Designing an antibody Fv against a MEDS domain-containing protein

The target is a MEDS domain-containing protein from Nitrososphaeria, or possibly one domain of it: MAQRLQTIEQGNHIIAVYPNNDEKFSEAFAFLKEGLRRNEVIVLTTTDLPKTEIRARMKNDWGVDVTDLESKGDIIIRTTEELYFPDRVPNIQRTMALWSTLVENCLSKGKRGIRVFGDMTAFFKNGFTKELFDYESCLEQRFDFPAIGICAYDSKDINNMTSEQIRQLQEHHNPVWMEDYQ

The starting binder is an antibody Fv: VH: QVQLVQSGGEVKKPGASVKVSCKASGYNIDKDAVSWVRQAPGQGLEWMGWINPLVNIIKYAQKVQGRVSMTIDTHTSTANMELRSLRSDDTAVYYCAKVELWGIRYLRPFDMDVWGQGTTVTVSS VL: DVVMTQSPLSLPVTLGQPASISCRSSQSLLYSNGKGSISWFQQRPGQSPRRLIYKVSNRASGVPDRFSGSGSGTDFTLKISRVEAEDVGVYYCMQSLGLSATFGGGTKVEIK

The two are predicted to dock like this:
């Protein structure tokens, strides 16, 4: 599972559903590790794992000086709140500008682009479901820079969605066809 | 060979509950999903819901939402569907079906490749 | 919910002749980067349904090549190139976008 996500090409905006944090972060770290080999800026956004634990796992699993890579902007660790609603309200324009700026900066440094694992759970916990759907729709329409992203969802939150909401997510994301990469 | 064998037919009174069982063999039930479909006499197929234990997703059709529960017991390789507060229009043949899902984690549409033999549930006063 | 409308409701056919069954959805069944999410099932008299076609046009294992599926968007078709006596039964289309399924009302195929 994680190995096939590692080979997904830039431009893809993927939804993934996880039943628990162990599976979510196992895939997240495997997916993001490939960014080291591919010369990409690595971005992890989540509220469900403390930043200190994220850094420890990156150090242990990847064998890198995480603090050094963060200081260079090669690894970016944020909570979901810090990235998507820093003023306690989602701001789609700000978030899209952030992605554009990160891509411009990474290209100027000779990186291939950005590799993002974005944990969307905090949107549901803070009652920003509508804003999340607006963001997901907008992101696809503007995902024309060198980036690859996984938007991670908790299965509990998928279970609480209507079929129309799920169809809306399906409409705006590239499906991951793991059979297609065999 | 993949098989789904369902529990025997039942006669129930309005207001009661029914539990239809579906035993899987020839595949690992905890890695695939099970869908439930019913067919009233002389009528077409009506989807009731499905459960995917791999990612803990459960979806119920709106018409039966609140009255239905679906579970999978991995120890016995058995899927169960319970329908409560039965009404006469719940009289139907109830089918379980294996959902051919790989990668449901990525919100792919599902399908139904192997069907059980059906369980007749009759609700009469 | 997505409504699936089949036509005709009853389809008498002559052995050896082609048959065509139409299914129309109330909403588009395409999704980004993907194929449609329509399947076709056959239910012979007194039997459980069997899958014939999945992902619009893929034949299930053991399904004869006289069965074919096509279409996109809201309009889908199941064709039987040469009807055989064993093809008698009711045919259903199904969609499953939004992780919830709806079936068409069925088309009864009979030999005249």
């Amino acid at each position: 599972m994680a190995q096939r996500l590692q080979t997904i090409e830039q431009g893809n905006h993927i939804i993934a559903v996880y039943p628990n944090n162990d599976e979510k972060f196992s895939e997240a770290f495997a997916f993001l590790k490939e960014g080291l080999r591919r010369n990409e800026v690595i971005v992890l956004t989540t509220t469900d794992l403390p930043k200190t634990e994220i850094r420890a796992r990156m150090k242990n699993d990847w064998g890198v000086d995480v603090t050094d890579l963060e200081s260079k902007g090669d690894i970016i660790i944020r909570t979901t709140e810090e990235l998507y609603f820093p003023d306690r309200v989602p701001n789609i324009q700000r978030t899209m500008a952030l992605w554009s700026t990160l891509v411009e900066n990474c290209l100027s440094k000779g990186k291939r682009g950005i590799r993002v694992f974005g944990d969307m759970t905090a949107f549901f916990k803070n009652g920003f479901t509508k804003e999340l759907f607006d963001y997901e729709s907008c992101l696809e329409q503007r995902f024309d820079f060198p980036a690859i992203g996984i938007c991670a969802y908790d299965s509990k939150d998928i279970n609480n969605m209507t079929s129309e909401q799920i169809r809306q997510l399906q409409e705006h994301h590239n499906p991951v066809w793991m059979e297609d990469y065999q | 060979q993949v098989q789904l064998v369902q529990s025997g037919g039942e006669v129930k009174k309005p207001g009661a509950s029914v539990k239809v069982s579906c035993k899987a063999s020839g595949y690992n039930i905890d890695k695939d999903a099970v869908s439930w479909v019913r067919q009233a006499p002389g009528q077409g197929l009506e989807w009731m819901g499905w459960i995917n234990p791999l990612v803990n997703i459960i979806k119920y059709a709106q018409k039966v939402q609140g009255r239905v529960s679906m579970t999978i017991d991995t120890h016995t390789s058995t899927a169960n569907m319970e329908l409560r507060s039965l009404r006469s229009d719940d009289t139907a043949v109830y089918y379980c079906a294996k959902v051919e899902l790989w990668g449901i984690r990525y919100l792919r549409p599902f399908d139904m490749d192997v069907w059980g033999q059906g369980t007749t549930v009759t609700v009469s006063s | 919910d997505v409504v699936m409308t089949q036509s005709p409701l009853s389809l008498p056919v002559t052995l050896g002749q082609p048959a065509s069954i139409s299914c129309r959805s109330s909403q588009s069944l395409l999704y980004s980067n993907g194929k449609g999410s329509i399947s076709w099932f056959q239910q012979r008299p007194g039997q459980s349904p069997r899958r014939l076609i999945y992902k619009v046009s893929n034949r299930a294992s053991g399904v004869p090549d006289r069965f074919s599926g096509s279409g996109s968007g809201t309009d889908f078709t199941l064709k039987i190139s040469r009807v055989e006596a064993e093809d008698v039964g009711v045919y259903y289309c199904m969609q499953s976008l939004g992780l919830s399924a709806t079936f068409g009302g069925g088309t009864k195929v009979e030999i005249k």

Binder residues are marked HC (heavy chain) or LC (light chain), and unmarked residues belong to the target. Numbering runs sequentially along each chain and follows no antibody scheme.

The site includes a strand around I15 to Y18, a mostly helical stretch from S155 to Q170, and a loop carrying P175 to M178. In the starting design, CDR-H3 lies against the strand and loop, CDR-H2 meets S155 and N159, and the light chain covers I166, R167, Q170 and part of the loop. All structures and outcomes here are a model's predictions, plausible but untested by experiment. Each candidate is built on the best design so far, called the template, and compared with it.

1. LC S32Q lengthens a CDR-L1 serine that only grazes E140, E171 and H173 to P175. Predicted binding is essentially unchanged, and the template stays. The glutamine brushes P175 and V176, while HC W102 loses its contact with M178 and LC Y31 its contact with W177. This peripheral position seems to gain nothing from a longer polar side chain.

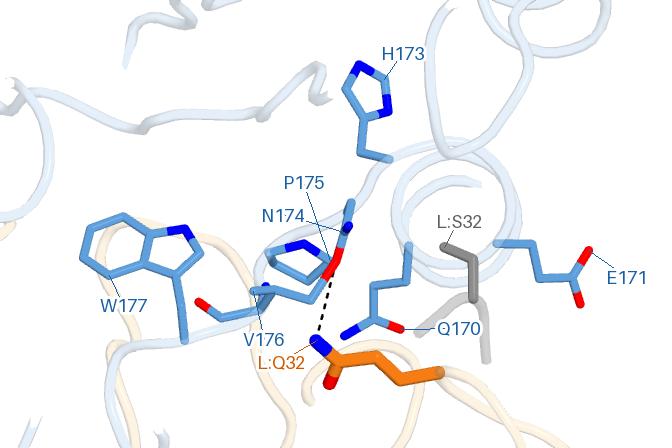
LC S32Q near P175 and V176, with the old side chain gray, the new one orange and target residues blue. The close-ups each come from a single predicted structure, whose polar contacts are dashed; the text counts only contacts that most of the models share.

2. LC Y31F removes the hydroxyl from a CDR-L1 tyrosine resting against Q170, P175 and W177. The candidate is about level by the score, so tyrosine is kept. Phenylalanine still meets Q170 and W177, which suggests that the hydroxyl contributes little.

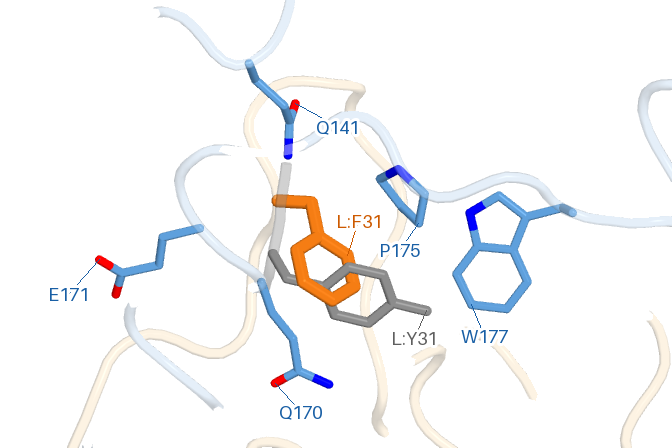
LC Y31F beside Q170, P175 and W177.

3. HC R105K, HC L107H and HC R108F change CDR-H3, together with LC S32R at the rim. HC R105 pairs its backbone with V17, contacts Y18 and forms a salt bridge with E23. HC L107 sits among I15, V17, I158 and L169, and HC R108 engages W177 and E179. Predicted binding is far weaker. The antibody adopts a different pose, with HC K105 bridging to E140 and the other two new heavy-chain residues skimming the target's S100. Polar histidine in a hydrophobic patch is one plausible cause, but no mutation is isolated.

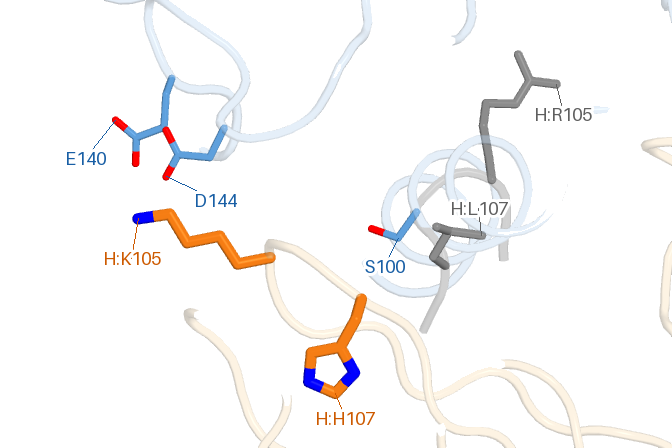
HC R105K and HC L107H near target S100, E140 and D144, with the template laid onto the candidate's pose.

4. LC S32R and LC G34L enlarge two CDR-L1 residues, the rim serine and a glycine with no steady target contact. This candidate is inferior by the score. Arginine only brushes Q170 and E171, leucine finds no partner, and the pose shifts, losing contacts with L5, W177 and M178. The added bulk may disturb the loop's shape.

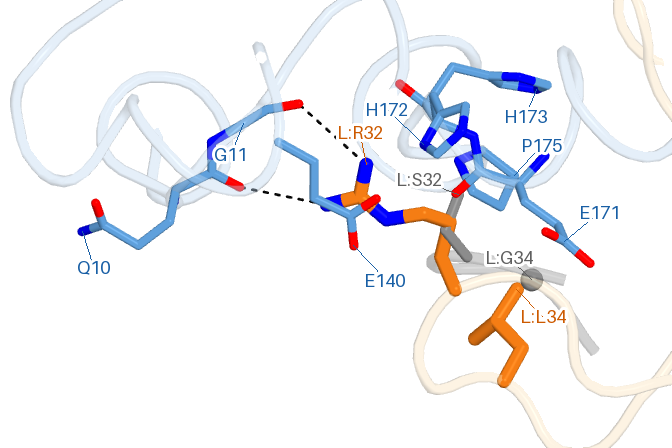
LC S32R and LC G34L with E140, E171, H173 and P175.

5. HC L54K puts a charge in CDR-H2, where leucine makes only glancing contact with P19. Predicted binding is stronger, and the candidate becomes the template. Lysine lightly touches P19 and E23. No salt bridge appears, so the benefit may come from looser attraction to E23 or from replacing an exposed hydrophobic group.

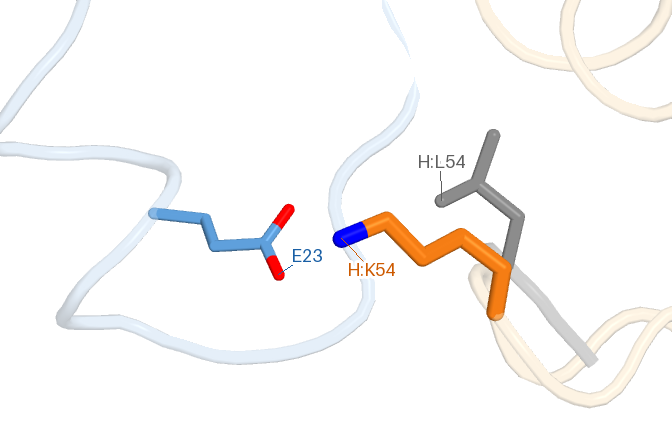
HC L54K near E23.

6. This candidate combines HC I57L, HC Y106K, LC Y31N and LC G98I. In the template, HC I57 lies against S155 and I158, and HC Y106 against L5, A16 and M178. LC Y31 now just grazes Q170 and E179, while the backbone of LC G98, in CDR-L3, hydrogen-bonds to Q170. The result is far inferior by the score. The model cannot place the antibody reliably, so there are no new contacts to read. Losing the HC Y106 ring or crowding the glycine position could each contribute.

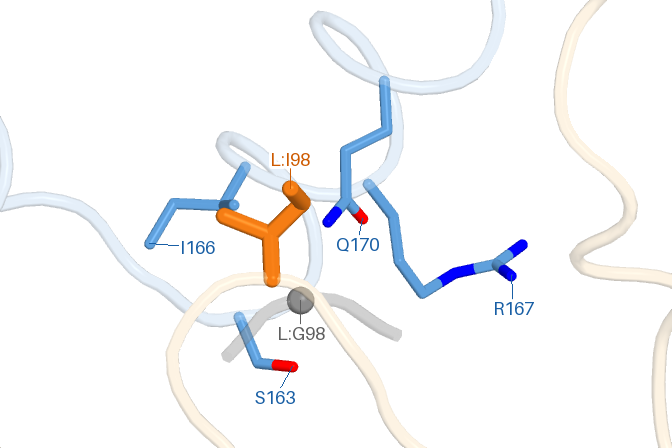
LC G98I near S163, I166, R167 and Q170, with the candidate laid onto the template's pose.

7. HC R108N shortens a CDR-H3 residue that now rests on M178, and LC S32G removes a side chain lying against P175. The pair is superior by the score, and both mutations are carried forward. Asparagine hydrogen-bonds to the V176 backbone and contacts W177, while glycine only skims P175. HC Y106 also gains a hydrogen bond to E27, and LC Y31 settles against Q170. Smaller residues may let the loops seat better, though the credit cannot be divided.

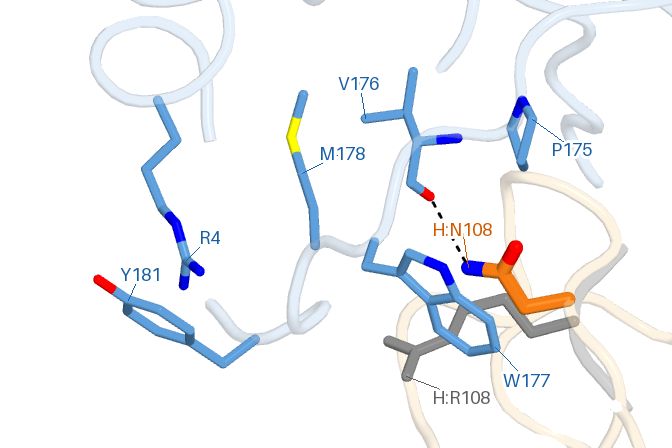
HC R108N beside V176, W177 and M178.

8. HC V55I and HC I57Q alter CDR-H2, where valine's backbone bonds to S155 and isoleucine lightly touches V17, S155, I158 and N159. They come with HC N108D and HC P109L, at two residues that contact W177. Predicted binding weakens. The pose shifts, and despite new contacts with P19, L5 and M178, HC L109 leaves W177 and HC R105 loses part of its hold on V17. HC D108 lacks the bond to V176, probably because aspartate cannot donate a hydrogen bond as asparagine does.

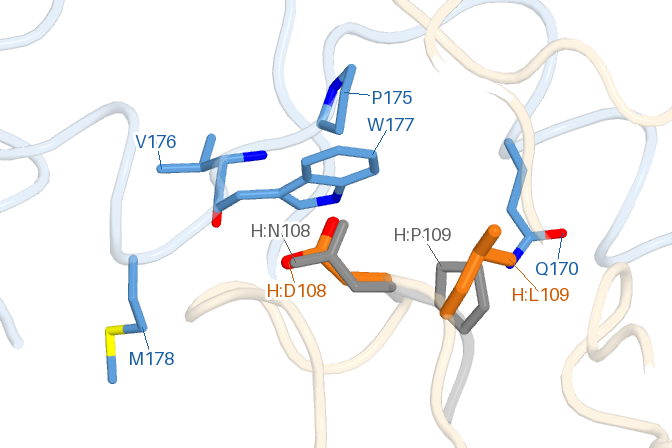
HC N108D and HC P109L near Q170, V176 and W177.

9. HC D30E extends an acidic CDR-H1 residue that has no lasting contact with the target. Predicted binding stays about the same, and the template is retained. Glutamate finds no partner either, which probably explains the tie, although backbone hydrogen bonds to S155 and M178 appear elsewhere.

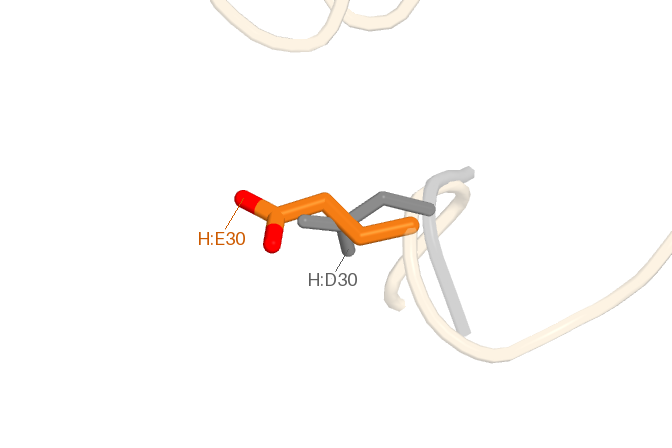
HC D30E, with no target residue close enough to draw.

10. HC I104Y and HC Y106R in CDR-H3 are joined by LC L97A and LC L99V in CDR-L3. HC I104 grazes D180, and HC Y106 contacts A16 and M178 while bonding to E27. The two leucines lean on R167 and I166, respectively. Predicted binding is much weaker, and no dependable pose emerges. Replacing the ring with a charge while trimming both leucines probably removes too much nonpolar contact.

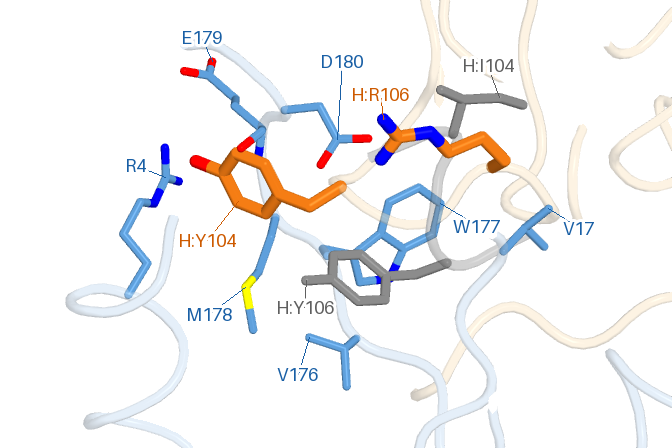
HC Y106R and HC I104Y near V17, M178 and D180, with the candidate laid onto the template's pose.

11. HC I57T changes the isoleucine loosely touching S155, I158 and N159, and LC Y31I replaces the ring on Q170, P175 and W177. By the score, the candidate is inferior. Threonine fits against S155 and N159, but LC I31 keeps only W177. CDR-H3 gains backbone bonds to V176 and M178, while HC R105 loses its pairing with V17 and its bridge to E23, apparently a poor exchange.

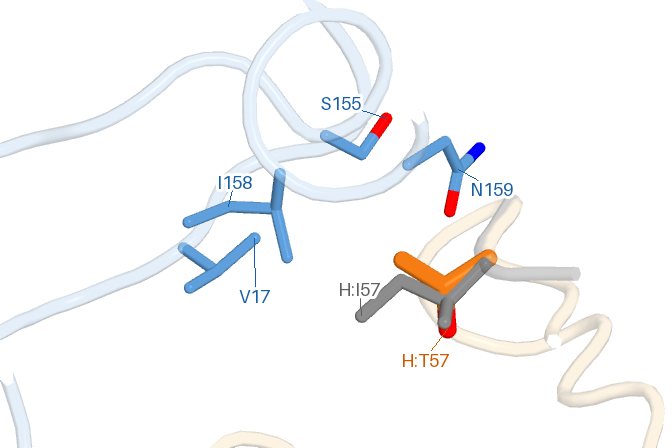
HC I57T among V17, S155, I158 and N159.

12. The mutations are HC N56K, HC L107W, LC Q27E and LC L99Y. HC N56 contacts P19 and N159, HC L107 occupies the hydrophobic patch, LC Q27 hydrogen-bonds to R167, and LC L99 rests on I166. Predicted binding comes out weaker. Lysine preserves the old contacts, tryptophan spreads to A16, M161 and I166, and tyrosine adds I158. However, both LC E27 and neighboring LC S28 lack the former hydrogen bonds to R167. That loss, or strain from the larger rings, may outweigh the wider contact.

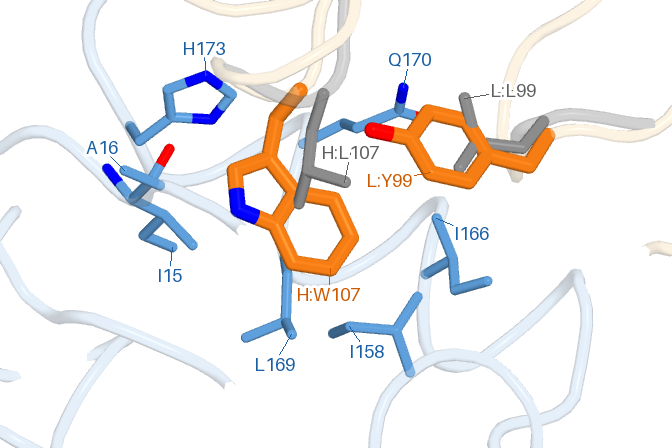
HC L107W and LC L99Y with I15, I158, I166 and L169.

13. HC D30E, HC A33G and LC I38L change CDR-H1 and CDR-L1 residues without steady target contacts, while HC W102E replaces a CDR-H3 ring lying on W177. The candidate is superior by the score, and all four mutations enter the template. HC E102 still lies on W177, and the others remain without partners, so the contacts do not explain the gain. HC D30E alone was neutral, which points tentatively to the other mutations or their combination.

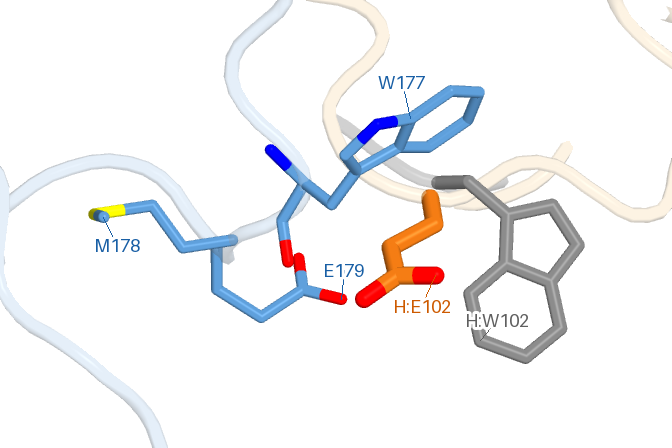
HC W102E beside W177, M178 and E179.

14. HC K54L restores the original leucine in place of a lysine that brushes P19, E23 and Q182. Predicted binding is weaker, so lysine stays. Leucine still grazes P19 and E23, and HC E102 now sits near the like-charged E179. This agrees with candidate 5 and suggests that even a lightly touching position can matter through its charge or polarity.

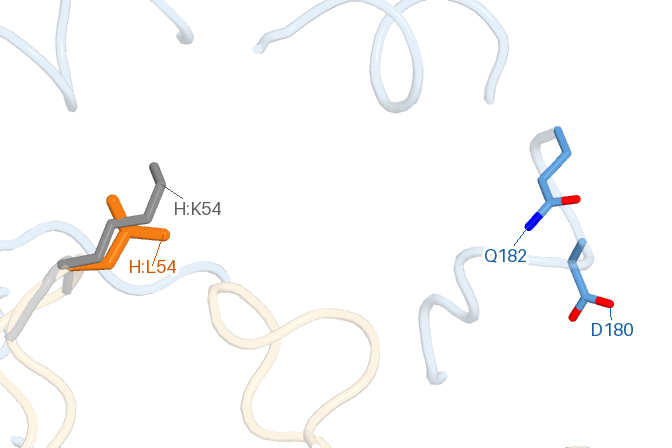
HC K54L with D180 and Q182.

15. HC R105H replaces the arginine engaging V17, Y18 and E23. It comes with LC L97S, LC G98D and LC S100Q, at CDR-L3 residues that respectively contact R167, bond to Q170 and skim S163. This set is far inferior by the score. Histidine keeps the V17 bonds but has no salt bridge to E23. LC S97 bonds to Q170 through its backbone, LC D98 meets S163 and R167, and LC Q100 stays marginal. The lost bridge and the rearranged CDR-L3 contacts are both plausible causes.

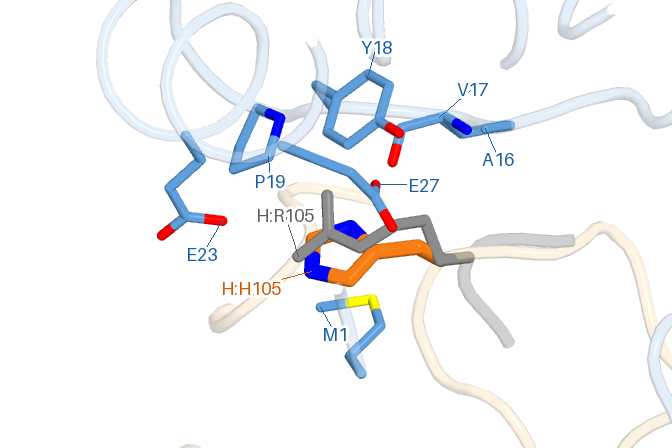
HC R105H near V17, Y18 and E23.

16. LC G98R adds a long, positive side chain to the glycine whose backbone bonds to Q170. Weaker predicted binding follows. That bond disappears as arginine presses against S163 and R167, and the bonds from LC Q27 to R167 and HC Y106 to E27 go too. Crowding and repulsion from R167 are likely reasons. Both other replacements of this glycine also occurred in inferior candidates, though alongside further mutations.

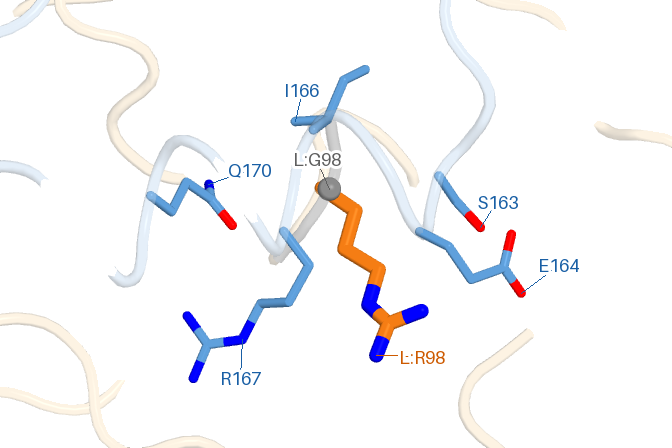
LC G98R beside S163, R167 and Q170.

17. LC Y31D puts a short acid in place of the ring covering Q170, P175 and W177. The candidate is inferior by the score. Aspartate retains only P175, and HC Y106 loses touch with L5. Since phenylalanine was tolerated here, a broad aromatic surface appears to be what counts.

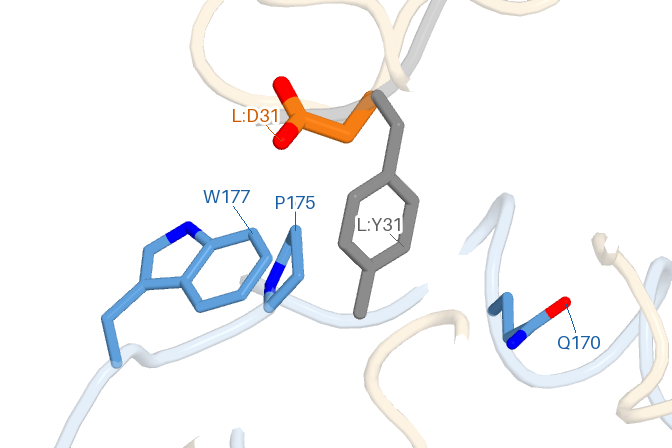
LC Y31D with Q170, P175 and W177.

The best design is candidate 13, which has a confidently modelled interface and far stronger predicted binding than the start. It carries HC D30E, HC A33G, HC L54K, HC W102E, HC R108N, LC S32G and LC I38L.

Its sequence is: VH: QVQLVQSGGEVKKPGASVKVSCKASGYNIEKDGVSWVRQAPGQGLEWMGWINPKVNIIKYAQKVQGRVSMTIDTHTSTANMELRSLRSDDTAVYYCAKVELEGIRYLNPFDMDVWGQGTTVTVSS VL: DVVMTQSPLSLPVTLGQPASISCRSSQSLLYGNGKGSLSWFQQRPGQSPRRLIYKVSNRASGVPDRFSGSGSGTDFTLKISRVEAEDVGVYYCMQSLGLSATFGGGTKVEIK

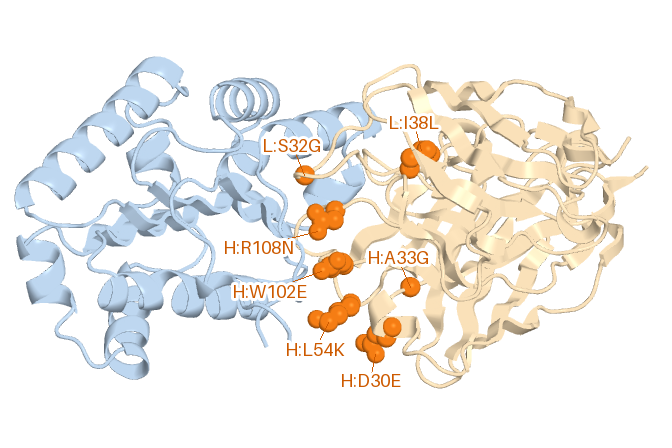
The final complex, with the target pale blue, the binder pale orange and side chains that differ from the start as orange spheres.

The predictions favor keeping the center of CDR-H3 intact. That means arginine at HC 105 to pair with V17 and bridge to E23, tyrosine at HC 106 to cover L5, A16 and M178 and bond to E27, and leucine at HC 107 for the patch of I15, V17, I158 and L169. These preferences are inferred from contacts and grouped mutations. Around this center, CDR-H2 supplies hydrogen bonds to S155, N159 and M161. On the light chain, the favored residues are an aromatic at LC 31, glycine at LC 98, glutamine at LC 27 for R167, and leucines at LC 97 and LC 99 against R167 and I166.

The predicted gains lie outside that center: lysine at HC 54, asparagine at HC 108 together with glycine at LC 32, and the group that includes HC W102E. The predictions argue against trading the HC 106 or LC 31 rings for charges, placing a positive side chain beside R167, and adding bulk at the expense of existing hydrogen bonds.